The binder covers the C-terminal part of a STAS domain-containing protein from Taibaiella: a helix mixing acidic and hydrophobic side chains, the leucine that ends the chain, and a neighbouring strand and helical patch. Every structure and binding outcome here is computed, not measured.

Target: MEFKIDTKPTYTVITPETGALSANLAEEIRQKIAELTITGSHNFIVNLHNCSDMEIAAGNQLIELHQSLYNQDSSLVFTEVPECVLQTMKQQQFHLSLNLTPSMQEAVDIISMEVLERDLFKEL

Starting binder, 88 residues: SVEEAEKLLKKYLKKLLKFIDIITGEGKELIKLLEKGKIEEALEEVYEILKKKKPSKRIELLKKRYEVVKSFFEKIKKKKKKKKKKKQ

The predicted pose of the binder on its target:
Amino acid sequence: MEFKIDTKPTYTVITPETGALSANLAEEIRQKIAELTITGSHNFIVNLHNCSDMEIAAGNQLIELHQSLYNQDSSLVFTEVPECVLQTMKQQQFHLSLNLTPSMQEAVDIISMEVLERDLFKEL
Amino acid sequence: SVEEAEKLLKKYLKKLLKFIDIITGEGKELIKLLEKGKIEEALEEVYEILKKKKPSKRIELLKKRYEVVKSFFEKIKKKKKKKKKKKQ
């Protein structure tokens, strides 16, 4: 699977170029994030605008990935989720466990707020 | 320190209030309250604004972030009370 990777100073954008949001794609996203983490990235935005249908198993895998990253002082936000994928996520209640945002601007804002939250935890 | 935590909280809250203003149009006066150091008043107004809004993706995002900042603010208030008692 090919990903478009755009590395910014404080976050990295991962865009799957095509395909269903399948269990295989979710695993490939996890592997790409693991590679990027080794090179120093900690905050990730996954832009899903090119994705089609969603498998339920993928949602559970992404929730596990989100929790793992959160426990490592890292952030994961999904954005530009196609309506068909979003409806599946809502039906399965995945939206309650994931950071889903309508736009890139909101995703960047969530990343910024989570960084500040971690700094607050350290002060408290 | 409590002072650094309050500084970070104000920074966080300022970002949240700008987000609220973009989405609802009702954030400008809250930013003024924050600039005057009136954090508790600003938080109370955020709660009232969000409570009145119809559910949406954006409103739910704001509500989640409001609960985060409120939790931190309450922790800071507790630490300030504890510090004040020690001085007495």

The binder meets this surface mainly through helices 1 and 4. Each step mutates the best design so far, called the parent.

## Step 1: R58F/K75R

In helix 4, binder Arg58 forms a salt bridge with target Glu106, and binder Lys75 rests on target Leu124. Should we worry that R58F/K75R might wreck binding?

Prediction: Yes, binding worsens sharply, and the parent stays.

No reliable bound arrangement emerges. Phenylalanine cannot form the salt bridge, but this pair cannot tell us which mutation matters.

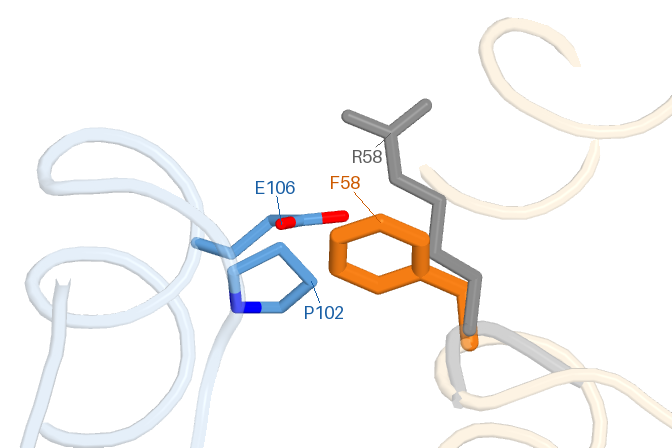
R58F near target Pro102 and Glu106, with the variant laid onto the earlier design's pose (old side chain gray, new orange, target residues blue). These views use one predicted model apiece and draw its polar contacts as dashes; the text goes by what most predictions agree on, which may be fewer bonds.

## Step 2: L9Y

Binder Leu9, in helix 1, lies against target Leu120. How does L9Y compare with the parent in affinity?

Prediction: It falls far short and is dropped.

The model cannot place this binder with confidence. A bulky ring with a hydroxyl may fit poorly where two leucines meet.

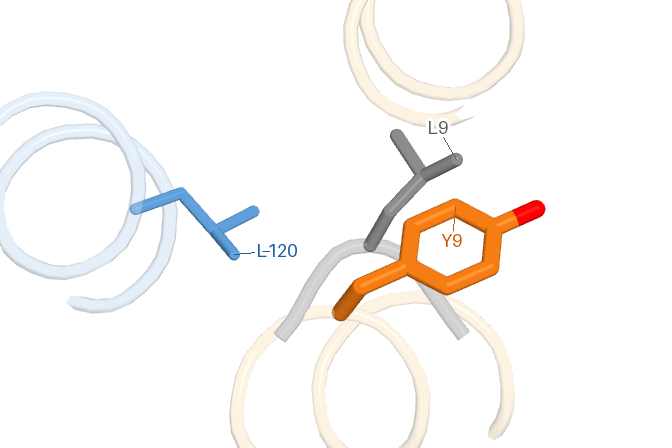
L9Y beside target Leu120.

## Step 3: L8K/R58F

Binder Leu8, in helix 1, touches target Asp119 and Leu120, while binder Arg58 pairs with target Glu106. Does L8K/R58F make the binder stick better?

Prediction: No, it makes binding much worse, so we keep the parent.

The complex is again uncertain. Lysine could complement the aspartate but offers the leucine a poorer hydrophobic partner; its effect cannot be separated from that of R58F.

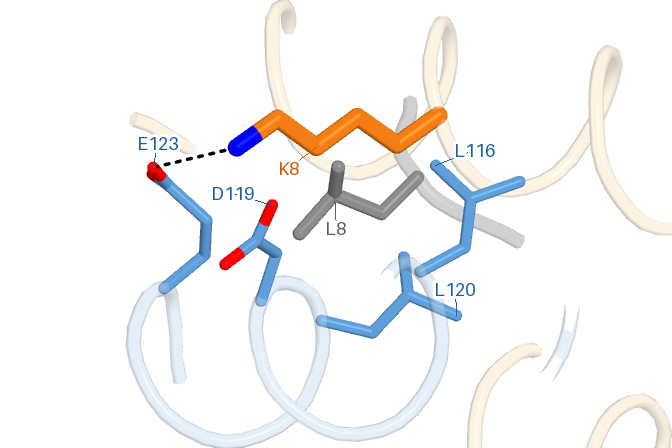
L8K with target Leu116, Asp119, Leu120 and Glu123.

## Step 4: L16I

Binder Leu16, in helix 1, sits against target Met113. Does L16I bind less well than the parent?

Prediction: Yes, far less well, and it is set aside.

No dependable pose is found. Isoleucine is the same size but branches nearer the backbone, which may disturb the helix or its fit against the methionine.

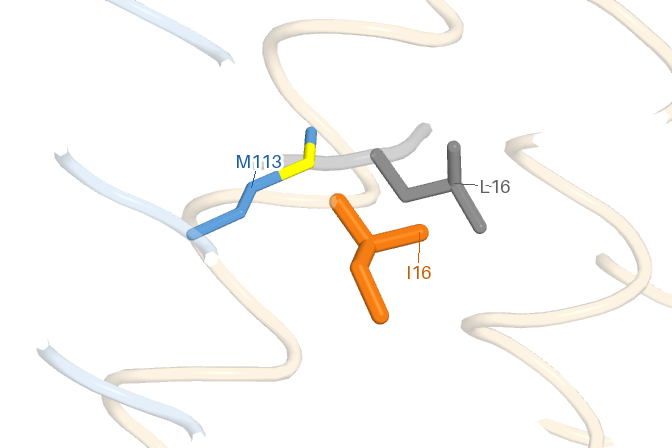
L16I beside target Met113.

## Step 5: K11E/I22R

In helix 1, binder Lys11 leans on target Leu116, and binder Ile22 has no lasting target contact. Does K11E/I22R strengthen, weaken or preserve binding?

Prediction: It strengthens binding, and both mutations enter the parent.

Binder Glu11 keeps the Leu116 contact, while binder Arg22 reaches target Gln105 and forms a salt bridge with Asp109. Binder Ile76 also settles on target Leu124. The new charge pair is a plausible explanation, though neither mutation is tested alone.

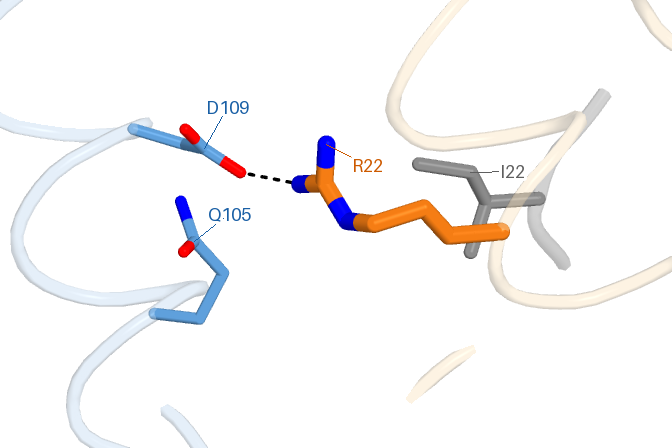
I22R with target Gln105 and Asp109.

## Step 6: K57P

Binder Lys57, in helix 4, touches target Leu86. Does K57P compromise binding?

Prediction: No, it is a large improvement and is carried forward.

Binder Pro57 lies against target Lys90 and His95. Binder Phe19, Glu60 and Leu61 gain contacts with target Ile110, Leu96 and Asn99, respectively, while binder Arg22 leaves Gln105. Proline may stiffen this end of the helix, and removing a positive charge near target Lys90 may allow a closer approach.

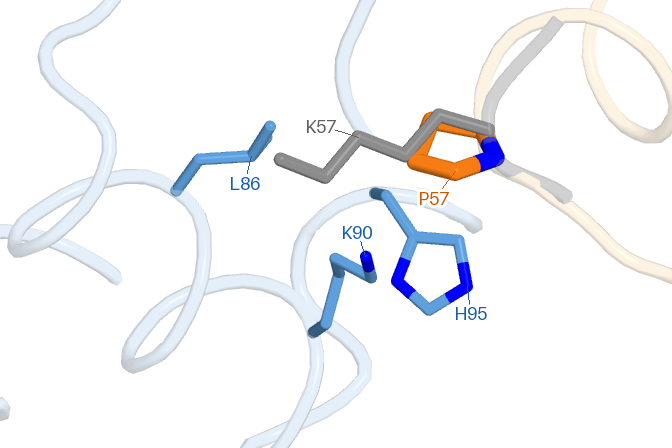
K57P with target Leu86, Lys90 and His95, the old binder laid onto the new pose.

## Step 7: L9K/K64M

Binder Leu9 now only grazes target Leu120. In helix 4, binder Lys64 rests on target Leu96 and hydrogen-bonds to its backbone. Is there reason to fear L9K/K64M?

Prediction: Yes, binding deteriorates greatly, and the parent stands.

Binder Lys9 still only brushes Leu120, and binder Met64, lacking a side-chain hydrogen-bond donor, loses steady contact. Binder Tyr12 gains target Leu120, but Ala5 and Ile76 leave target Leu124, and Lys15 leaves target Met113. Either the lost hydrogen bond or a charge in place of Leu9 could be responsible.

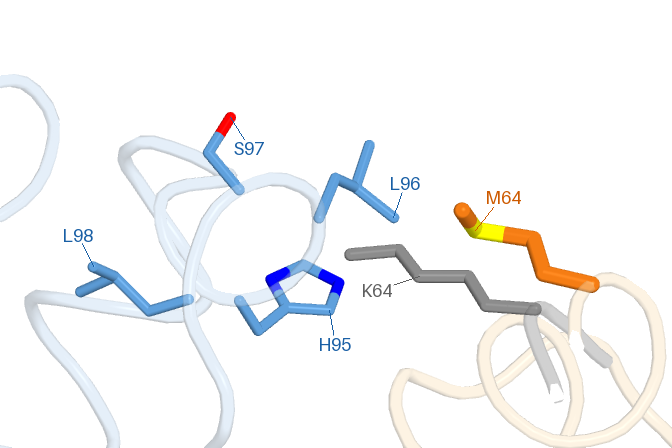
K64M with target His95, Leu96, Ser97 and Leu98.

## Step 8: R22W/R65A

Binder Arg22 pairs with target Asp109. Binder Arg65, in helix 4, touches target Met113 and forms salt bridges with Glu114 and Glu117. Where does R22W/R65A stand against the parent?

Prediction: It falls well below in affinity and is discarded.

There is no trustworthy pose to inspect. Two positive charges facing an acidic helix disappear together and a large ring arrives, so the cause is ambiguous.

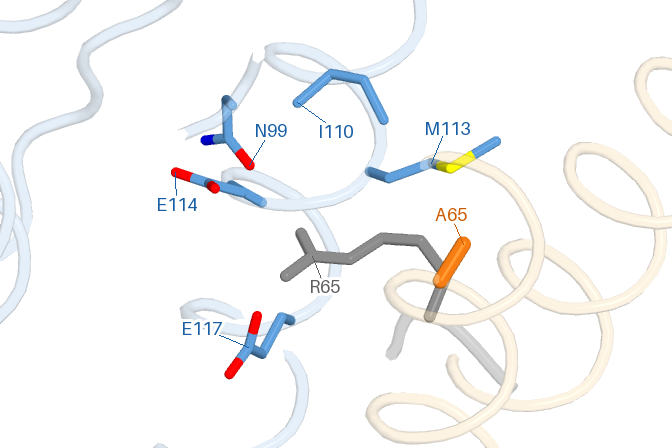
R65A with target Asn99, Ile110, Met113, Glu114 and Glu117.

## Step 9: R65S

Now only binder Arg65 changes, the partner of target Met113, Glu114 and Glu117. Does R65S give a tighter hold?

Prediction: No, binding stays roughly where it was, and Arg65 is retained.

Binder Ser65 scarcely reaches Met113. The salt bridges vanish, as do the hydrogen bond and packing between binder Tyr12 and target Glu117. These interactions appear dispensable, which casts suspicion on R22W in step 8, although serine is not alanine.

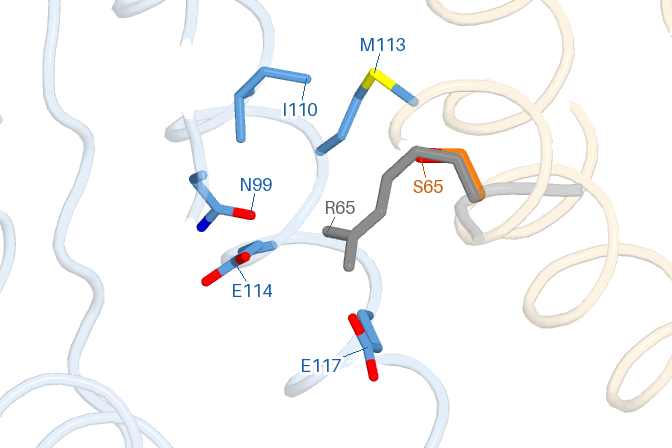
R65S with target Asn99, Ile110, Met113, Glu114 and Glu117.

## Step 10: K15I

Binder Lys15, in helix 1, lies across target Ser112, Met113 and Leu116. Is K15I a weaker binder than the parent?

Prediction: No, it binds better and becomes the parent.

Binder Ile15 packs against target Asp109 and Met113, and binder Phe19 gains contact with that methionine too. A compact hydrophobic side chain probably covers Met113 better than a flexible, charged one.

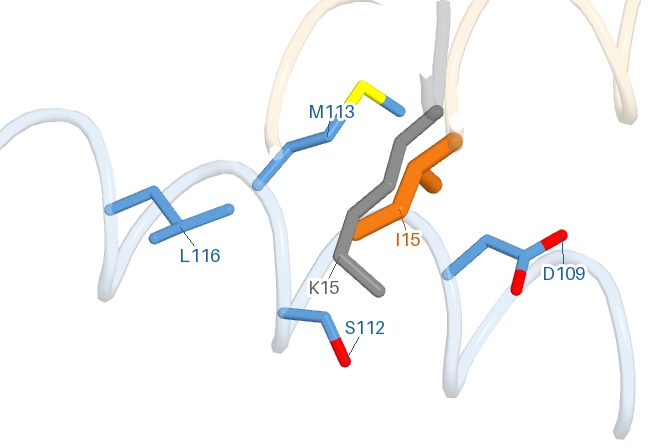
K15I with target Asp109, Ser112, Met113 and Leu116.

## Step 11: E11F/F19K

In helix 1, binder Glu11 touches target Leu116, and binder Phe19 spans target Glu106, Asp109, Ile110 and Met113. What is your estimate for E11F/F19K: stronger, weaker or unchanged?

Prediction: Binding is much weaker, and neither mutation is kept.

Binder Phe11 still meets Leu116, but binder Lys19 only skims Glu106, Asp109 and Ile110 and misses Met113. Binder Glu4 and Ile15 also lose contact with target Glu123 and Asp109, respectively. Despite the nearby acids, position 19 seems to need a broad hydrophobic surface, though E11F may contribute.

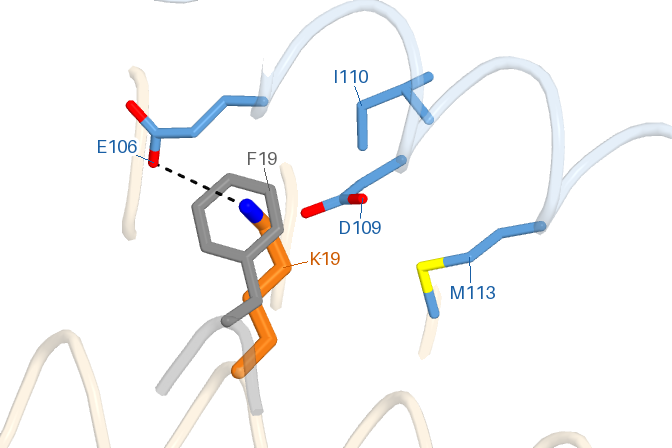
F19K with target Glu106, Asp109, Ile110 and Met113.

## Step 12: R58F/K64R

Binder Arg58 touches target Pro102 and pairs with Glu106; binder Lys64 hydrogen-bonds to the backbone of target Leu96. Does R58F/K64R come at a cost to binding?

Prediction: No, it is an improvement, and both mutations are adopted.

Binder Phe58 covers target Thr101, Pro102 and Glu106, while binder Arg22 adds a salt bridge to Glu106. Binder Arg64 rests on target Leu96 and hydrogen-bonds to the backbones of His95, Leu96 and Leu98. Arginine's multiple donors plausibly suit these carbonyls. R58F also featured in steps 1 and 3, so its accompanying mutation or the parent seems to matter.

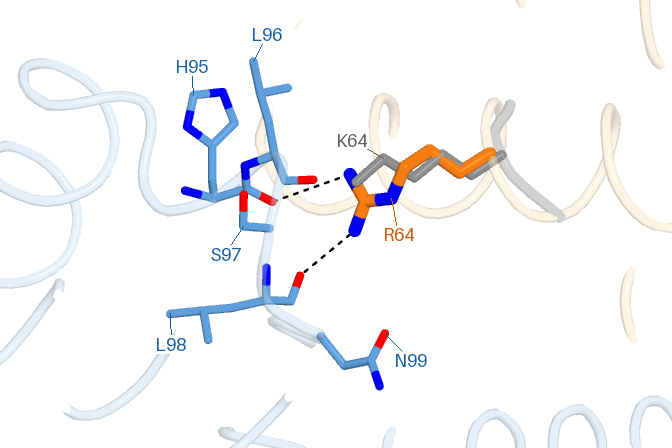
K64R with target His95, Leu96, Ser97, Leu98 and Asn99.

## Step 13: I76L/K79E

In helix 4, binder Ile76 and Lys79 both touch target Leu124, and the lysine hydrogen-bonds to its backbone. Might I76L/K79E ruin binding?

Prediction: No, it seems to leave binding alone, and the parent is unchanged.

Both new side chains barely reach Leu124, and the hydrogen bond is gone. These contacts at the target's tip probably contribute little.

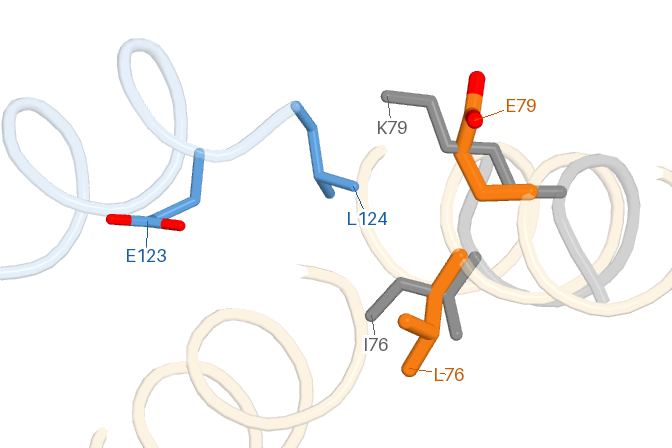
K79E and I76L with target Glu123 and Leu124.

## Step 14: L8M

Binder Leu8 rests on target Asp119 and Leu120. How does the affinity of L8M measure up?

Prediction: It matches the parent closely, and Leu8 stays.

Binder Met8 keeps both contacts and adds target Leu116 and Glu123, while binder Ile15 loses target Ser112. Either hydrophobic side chain apparently serves, and touching more residues need not bring a gain.

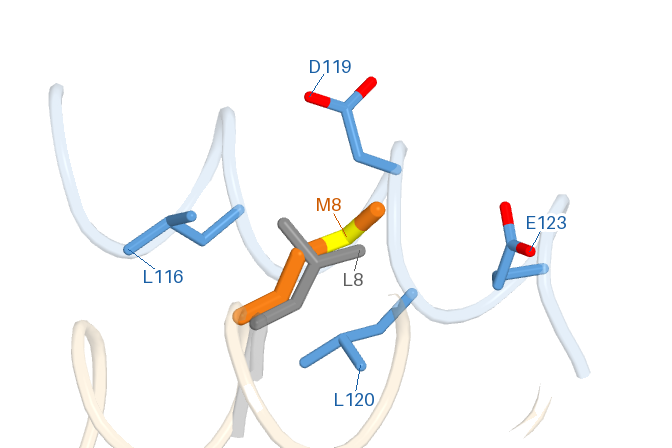
L8M with target Leu116, Asp119, Leu120 and Glu123.

## Step 15: F58K

Binder Phe58 covers target Thr101, Pro102 and Glu106. Does F58K improve the grip?

Prediction: No, binding is about the same, so Phe58 remains.

Binder Lys58 touches only Pro102. The ring thus appears optional, pointing to K64R as the likelier source of the gain in step 12.

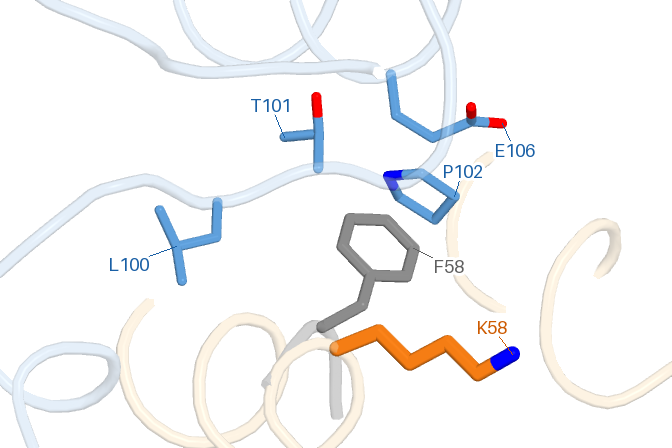
F58K with target Leu100, Thr101, Pro102 and Glu106.

## Step 16: K75R/K85A

In helix 4, binder Lys75 lies on target Leu124, while binder Lys85 has no persistent target contact. Does K75R/K85A bind more weakly than the parent?

Prediction: No, about as well, and the parent is kept.

Binder Arg75 still touches Leu124 and adds a hydrogen bond to its backbone; binder Ala85 makes no steady contact. Both mutations of step 1 are therefore tolerated in later designs, and the contacts do not explain that early result.

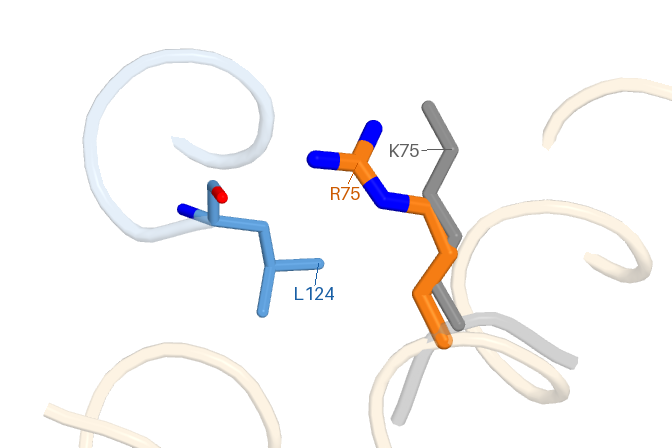
K75R beside target Leu124.

## What the target wants

The best design comes from step 12 and carries K11E/K15I/I22R/K57P/R58F/K64R. It is predicted to bind far better than the start, with a confidently modelled interface.

Final binder: SVEEAEKLLKEYLKILLKFIDRITGEGKELIKLLEKGKIEEALEEVYEILKKKKPSPFIELLKRRYEVVKSFFEKIKKKKKKKKKKKQ

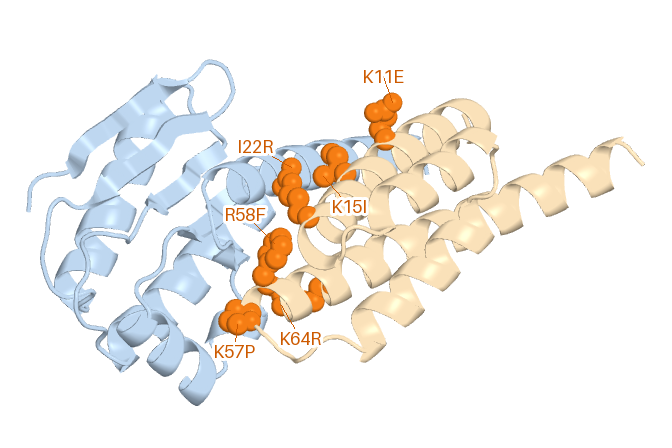
The whole final complex, with the target pale blue, the binder pale orange and side chains that differ from the start as orange spheres.

The predictions favor hydrophobic cover around target Met113, supplied by binder Ile15, Leu16 and Phe19, with Tyr12 alongside. Toward target Leu120, they favor leucine at binder position 9 and accept leucine or methionine at 8. Binder Phe72 also covers target Leu120 and Phe121, but is untested.

On the neighbouring patch, they favor proline at binder position 57, against target Leu86, Lys90 and His95, and a hydrogen-bond donor at 64, apparently best arginine, for the backbone of target His95, Leu96 and Leu98. Arginine at binder position 22 appears to suit target Glu106 and Asp109. Binder positions 58, 65, 75, 76 and 79 tolerate the replacements described in steps 9, 13, 15 and 16.

The clearest binder mutations to avoid are L9Y and L16I, each strongly disfavored alone. L8K, L9K, F19K, R22W and K64M are suspect, though tested only in pairs. Above all, the predictions caution against trading hydrophobic packing for charge simply because the target's helix is acidic.